# Nanobody substitutions against an ABM domain-containing protein

The target is a protein containing an ABM (antibiotic biosynthesis monooxygenase) domain, and the sequence used may cover only part of it.

Target sequence: MDGTGRIGRLMMMRAQPGRGSELADALVRVAEGLRGFPGCELYLVSQDRSAPDTVRVTEVWADEAAAQAALAAPAADSTAPSVNDVLAMLAGPPERVDVVPLGGVGAGDAGR

Starting nanobody: EVQLVESGGGLVQAGGSLRLSCVASGITESVQLFAWYRQPPGNERDWVATILGGFIKYADSVKGRFTVSRDNAKNTLYLQMNSLEPEDTATYYCWDFNNNIWGQGTLVTVSS

Here is the predicted structure of the unmutated complex.
């Protein structure tokens, strides 16, 4: 029993050489576009300290439907990069590990 | 429900060609990311090629020999493999990033 039905994703994205900070900035803007998005509980962007072209995203969603809705939705902020803009910066496919969020402490009330 | 079915694998002599197919069903997302991976016997799964929305990317080991294409009307992803070498021997999988779903794989054996 995982307790909540929430879903989590651990994402790793490898930028083309020298484009890690550009990718990280783009992903932060994607994350800002998710502010208040129904069911988005966490979208945390982190740049790897030892490998700056590696950017990781930790996601928590209320359920699978919320995550699918976000994937299908156009960008909420016209200044946010499109999914294709992010994908163009990658050296290869993103890596994804699906996880069950069990709990913990963390900030963010994305819903306000 | 998303399903992926690969086909087209078989035994081929070095220098030969094969075309693999991956038929997808149940896809509802507006932006789709698919990849070909391969798993050589006794080894880990290696990335081969990716369609990232409108972008195609290849691993260095297959660049110039393999071509990915897509038939949207048939929801089918193709991998055309030319100039095959014994080291291309592997089970080939397609992968849907958005749903984290793998096909069952199709075996390619390249004899010297």
């Amino acid at each position: 029993m995982d307790g909540t039905g929430r879903i989590g994703r651990l994402m790793m994205m490898r930028a083309q050489p020298g484009r890690g900070s550009e990718l990280a900035d783009a992903l932060v803007r994607v994350a800002e576009g998710l502010r208040g998005f129904p069911g988005c509980e966490l979208y945390l962007v982190s740049q790897d300290r030892s490998a700056p072209d590696t950017v990781r995203v930790t996601e928590v969603w209320a359920d699978e439907a919320a995550a699918q809705a976000a994937l299908a939705a156009p960008a909420a902020d016209s200044t946010a990069p499109s999914v294709n803009d992010v994908l163009a910066m990658l050296a290869g496919p993103p890596e994804r590990v699906d996880v069950v969020p069990l709990g913990g402490v963390g900030a963010g009330d994305a819903g306000r | 429900e998303v399903q992926l079915v690969e086909s087209g694998g078989g035994l081929v002599q070095a220098g030969g060609s094969l075309r693999l197919s991956c038929v997808a069903s149940g896809i509802t997302e507006s932006v789709q990311l698919f990849a070909w991976y391969r798993q050589p016997p006794g080894n880990e799964r290696d990335w081969v090629a990716t369609i990232l929305g409108g972008f195609i990317k290849y691993a260095d080991s297959v660049k110039g020999r393999f071509t990915v294409s897509r038939d949207n009307a048939k929801n089918t992803l193709y991998l055309q493999m030319n100039s095959l070498e014994p080291e291309d021997t592997a089970t080939y999988y397609c992968w849907d990033f958005n749903n984290n779903i793998w096909g069952q794989g199709t075996l390619v054996t390249v004899s010297s």

The site combines a helical patch (Leu71, Val83, Asn84, Leu87, Ala88), a loop from Ala91 to Pro94, and strand residues Met11, Arg96 and Asp98. The nanobody's CDR2 faces the helical patch and loop, framework Trp47 rests on the loop, and CDR3 meets the strands.

All structures and effects on binding described here come from computation, not experiment. Both chains are numbered sequentially, without an antibody numbering scheme. Substitutions are always in the binder, and each mutant is made from and compared with the running best, initially the starting nanobody.

## The rim and the CDR3 strand contact

G54Y+N99H is expected to be a weaker binder. Originally, CDR2 Gly54 grazes target Asn84, and CDR3 Asn99 grazes target Gln68 and Arg96. The mutant cannot be placed reliably on the target. Two added rings may crowd the rim, but their effects cannot be separated.

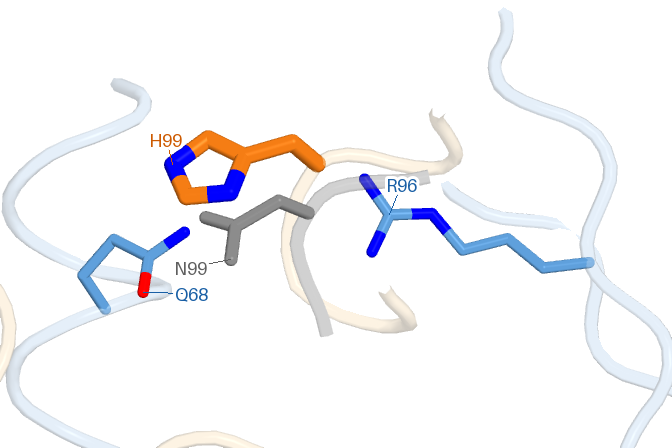
N99H near target Gln68 and Arg96, with the old side chain gray, the new one orange and target residues blue. These views use one predicted model apiece and draw its polar contacts as dashes; a bond that most other predictions lack is treated as absent in the text.

With F97L+N98K, predicted binding is much weaker. In CDR3, Phe97 packs against target Met11, Pro94 and Arg96, Asn98 lies against target Leu71, and both make backbone hydrogen bonds with Arg96. The mutant has no dependable pose. Losing the ring could leave a gap, and lysine could be repelled by the arginine.

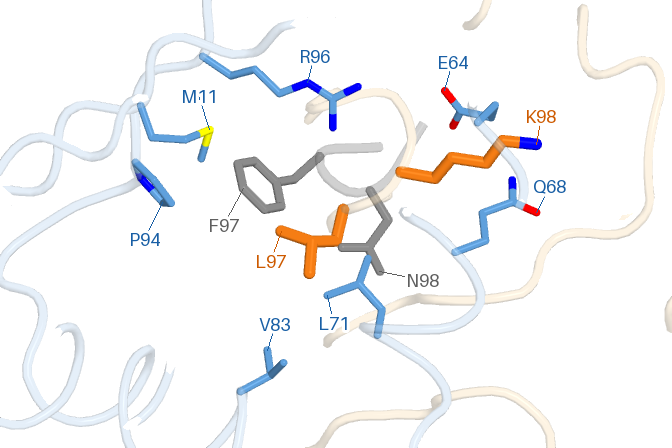
F97L+N98K among target residues including Met11, Leu71, Pro94 and Arg96.

E29L, in CDR1, is predicted to destabilize the complex. Glu29 only brushes target Gln68 and Leu71, and the leucine's position is uncertain. Such light contacts do not explain the loss.

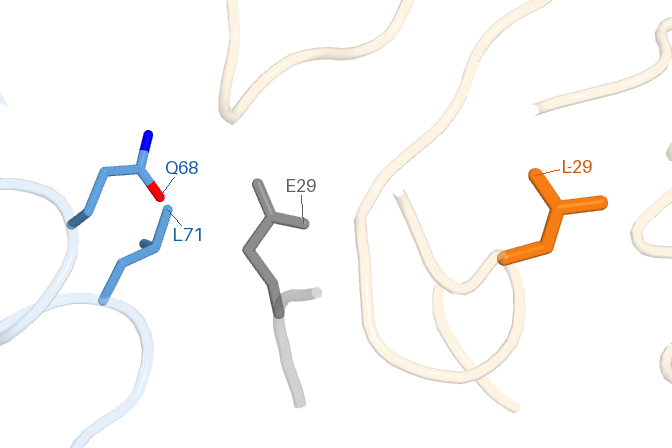
E29L laid onto the earlier design's pose, beside target Gln68 and Leu71.

## The target's loop and helical patch

K57V+W95M is expected to be a much weaker binder. CDR2 Lys57 rests against target Ala91, while Trp95, at the base of CDR3, lightly touches target Pro93 and Pro94. No reliable complex emerges. Valine may be too short to reach the loop, or the tryptophan may be needed to support CDR3.

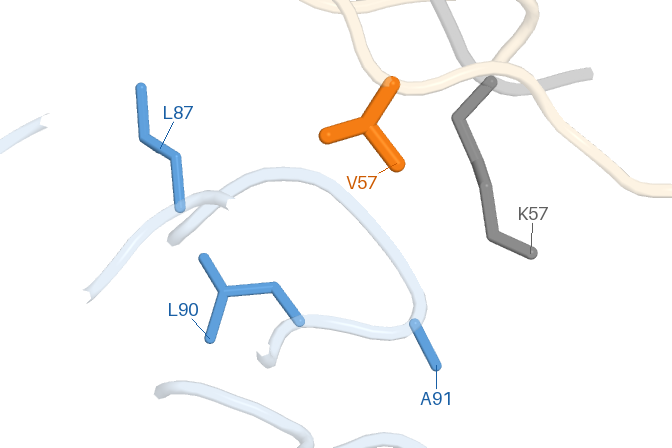
K57V near target Leu87, Leu90 and Ala91.

Predicted binding is weaker for F55L. In CDR2, Phe55 covers target Asn84 and Ala88, whereas leucine reaches only Ala88. Binder Phe97 also loses its packing against target Arg96. The broad ring probably spans this helix surface better and helps seat the whole nanobody.

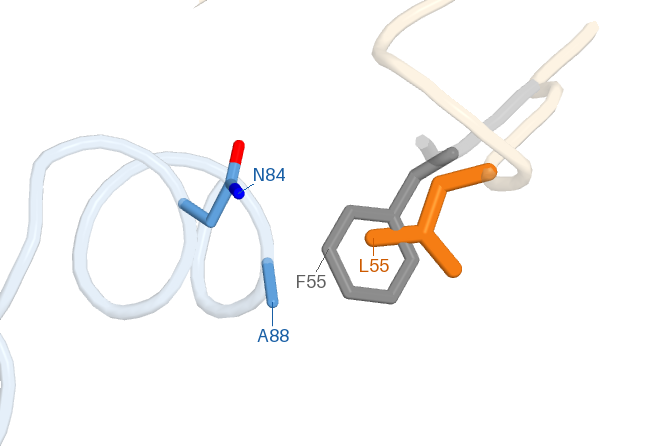
F55L beside target Asn84 and Ala88.

## CDR3 beside target Arg96 and Asp98

N98L+N100K is predicted to destabilize the complex greatly. Besides changing Asn98, it removes Asn100, which packs against target Arg96 and Asp98 and hydrogen-bonds to the latter. The new contacts cannot be modelled with confidence. Lysine might seem a good partner for aspartate, but the nearby arginine may favor a short, neutral amide. Either substitution could be responsible.

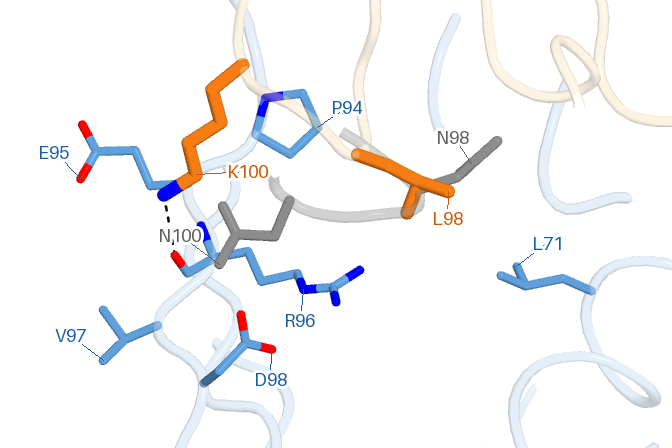
N98L+N100K with target residues including Leu71, Arg96 and Asp98.

## CDR2 against the helix

For L52F+F55W, predicted binding is far weaker. Leu52 originally sits on target Leu87, close to the patch that binder Phe55 covers. The mutant finds no convincing placement, perhaps because two enlarged side chains cannot both fit against the helix.

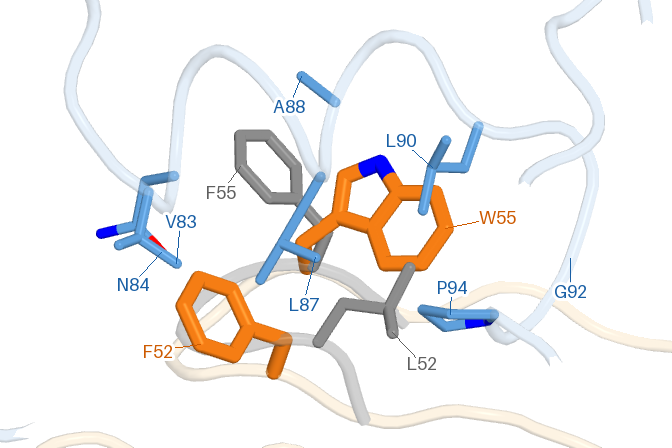
L52F+F55W laid onto the earlier design's pose, with target residues including Val83, Asn84, Leu87 and Ala88.

## CDR1 position 30 and CDR3 position 97

S30R leaves predicted binding essentially unchanged and is not carried forward. Ser30 has no lasting target contact, and arginine merely skims target Ala72. Binder Leu52 gains packing against target Leu90, without evident benefit.

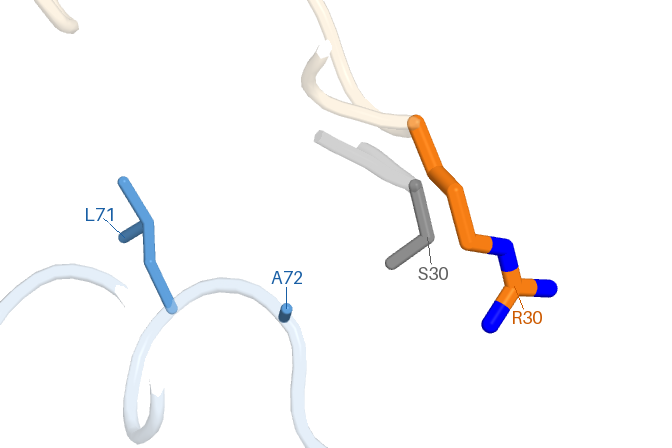
S30R near target Leu71 and Ala72.

S30R+F97Y is expected to be a far weaker binder. The mutant has no trustworthy pose, but S30R alone is neutral, which points to the tyrosine. Its added hydroxyl may lack room or a polar partner where Phe97 meets target Met11, Pro94 and Arg96.

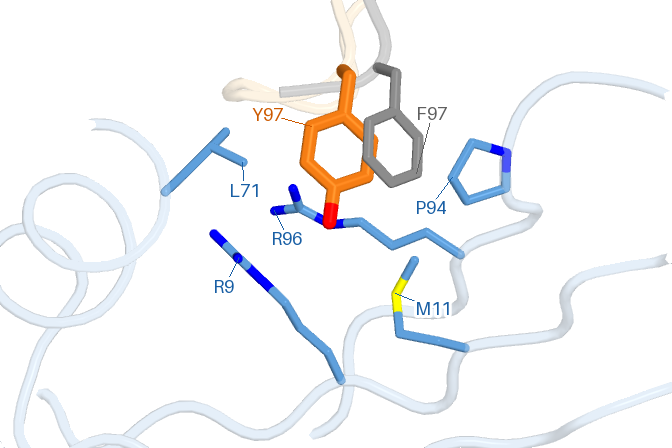
F97Y with target Arg9, Met11, Leu71, Pro94 and Arg96.

## CDR2 between the loop and the helix

G54D+K57Q is predicted to stabilize the complex and becomes the running best. Where Lys57 leaned on target Ala91, Gln57 hydrogen-bonds to the backbone of target Leu90. Asp54 makes no steady contact, giving up glycine's light touch on target Asn84. Elsewhere, binder Leu52 gains packing on target Val83, and binder Asn98 gains a backbone hydrogen bond with target Gln68. An amide suits exposed loop backbone, making Gln57 a plausible contributor, but neither substitution is tested alone.

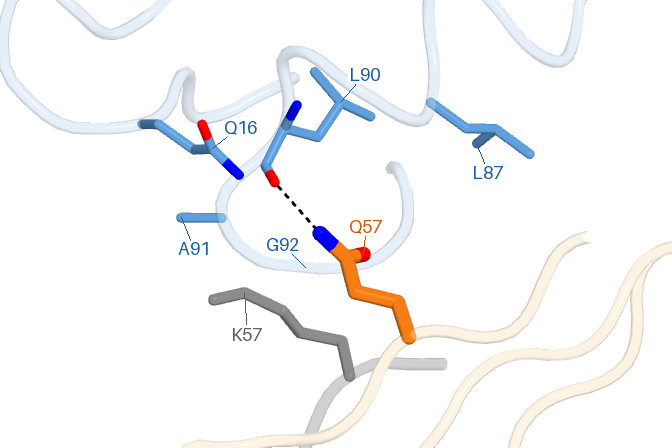
K57Q with target residues including Leu90, Ala91 and Gly92.

L52H is expected to be a stronger binder, and it joins G54D+K57Q in the running best. Histidine keeps leucine's packing on target Val83 and Leu87 and adds a hydrogen bond to target Asn84. Binder Phe55 also packs on Asn84 again, as in the starting design. The imidazole seems to suit this mixed surface, offering a flat ring to the hydrophobic residues and a nitrogen to the amide.

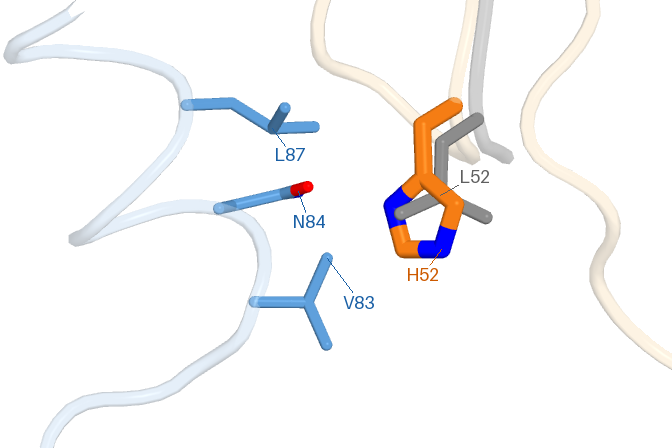
L52H against target Val83, Asn84 and Leu87.

## The edges of CDR3 and CDR1

Predicted binding is about the same with N99S, which is not kept. In the running best, Asn99 has no persistent target contact, and serine has none either, so there is little to gain or lose.

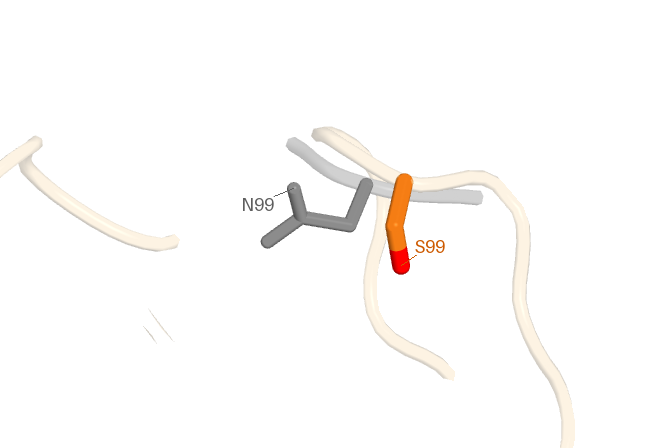
N99S, with no target residue close enough to be drawn.

Q32N+N99S is likewise predicted to have little effect on stability, and the running best stands. CDR1 position 32 makes no steady contact as glutamine or asparagine. Ser99 now grazes target Arg96, apparently too lightly to matter.

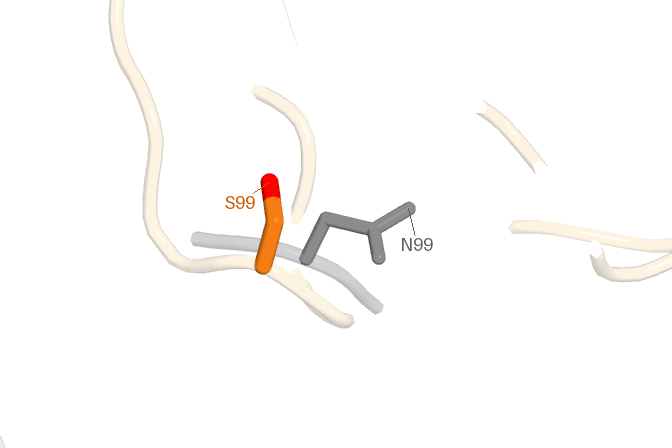
N99S in the Q32N+N99S mutant, with no target residue near enough to show.

## The Met11, Pro94 and Arg96 patch

F97I is predicted to destabilize the complex. Isoleucine retains the backbone hydrogen bond with target Arg96 but loses phenylalanine's packing on Met11, Pro94 and Arg96. Hydrophobicity alone appears insufficient, probably because a short, branched side chain cannot cover the same area as the ring.

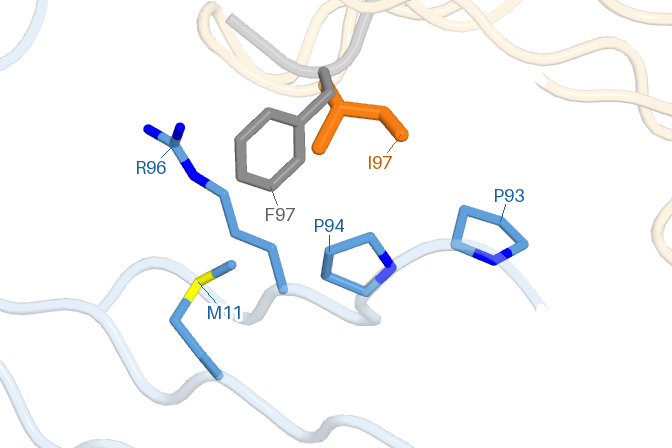
F97I with target Met11, Pro93, Pro94 and Arg96.

H52E+F97H is expected to be a much weaker binder. Glu52 still packs on target Leu87 but loses histidine's contact with Val83 and hydrogen bond to Asn84. His97 keeps target Pro94 and the backbone bond with Arg96, but no longer packs on Met11 or Arg96. Both patches lose coverage, so both substitutions may contribute.

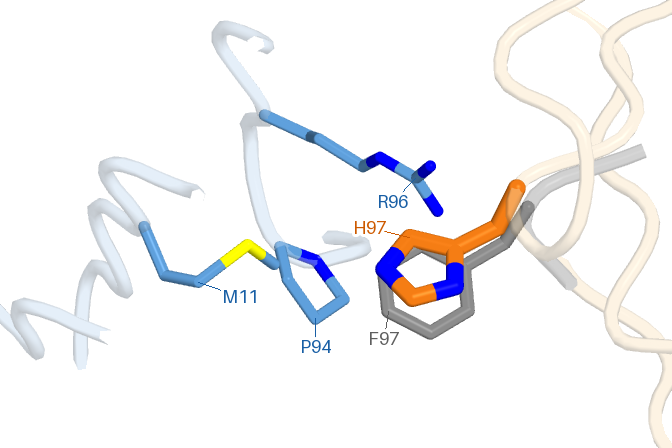
F97H with target Met11, Pro94 and Arg96.

With F97R, predicted binding is far weaker. No credible pose shows what replaces the ring's contacts. Arginine would bring a flexible, positive side chain to a largely nonpolar patch beside target Arg96, which is probably a poor match in both shape and charge.

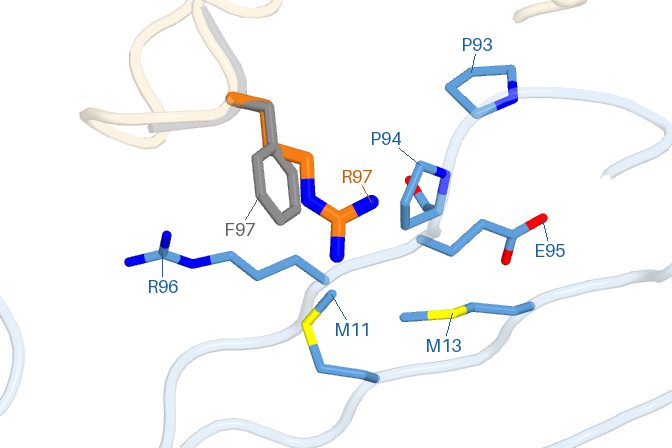
F97R laid onto the earlier design's pose, with target residues including Met11, Pro94 and Arg96.

## CDR1 positions 32 and 34

Q32N+F34M is expected to bind about as well as the running best and is not adopted. Neither position contacts the target steadily before or after substitution, which fits the neutral result.

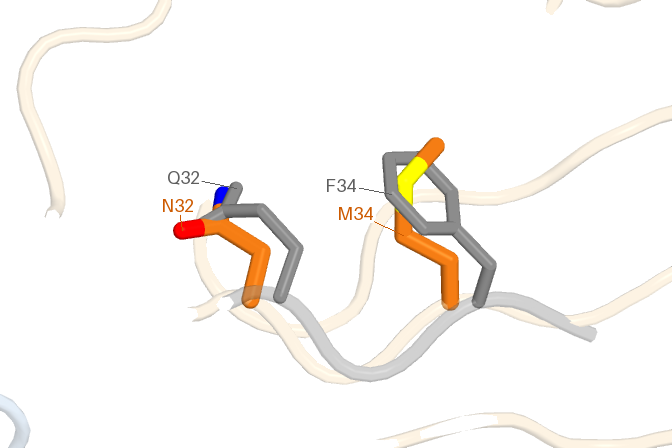
Q32N+F34M, with no target residue close enough to be drawn.

## The resulting complex

The best design overall carries L52H+G54D+K57Q, all in CDR2. Its predicted binding is much stronger than that of the starting nanobody, and its interface is modelled with confidence.

Final sequence: EVQLVESGGGLVQAGGSLRLSCVASGITESVQLFAWYRQPPGNERDWVATIHGDFIQYADSVKGRFTVSRDNAKNTLYLQMNSLEPEDTATYYCWDFNNNIWGQGTLVTVSS

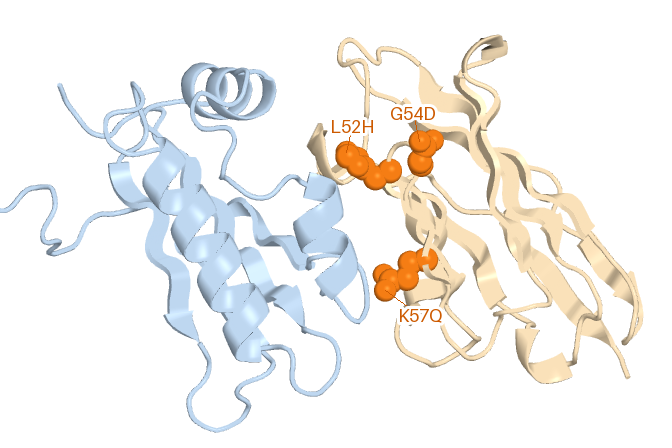
The whole final complex, with the target pale blue, the binder pale orange and side chains that differ from the start shown as orange spheres.

## What the target wants from a binder

At the target's strands, the predictions favor phenylalanine at binder position 97, packed against Met11, Pro94 and Arg96. Every mutant that replaces it fares worse, although only isoleucine and arginine are tested alone. Asn98 and Asn100 supply hydrogen bonds with target Arg96 and Asp98 and are best retained, though the evidence comes from double mutants.

At the helix, the favored arrangement is His52, which combines packing with a hydrogen bond to target Asn84, next to the broad ring of Phe55. At the loop it is Gln57, bonded to the backbone of target Leu90 and supported only in combination with Asp54. Binder Leu33 covers target Leu87, while Tyr37 and Trp47 cover target Pro93, but none of these three is varied.

The predictions argue against shrinking Phe55 to leucine, enlarging positions 52 and 55 together, and putting positive charge at positions 97, 98 or 100 near target Arg96. The substitutions S30R, Q32N, F34M and N99S make little difference, but the losses with E29L and G54Y+N99H suggest that lightly contacting positions are not always free to change.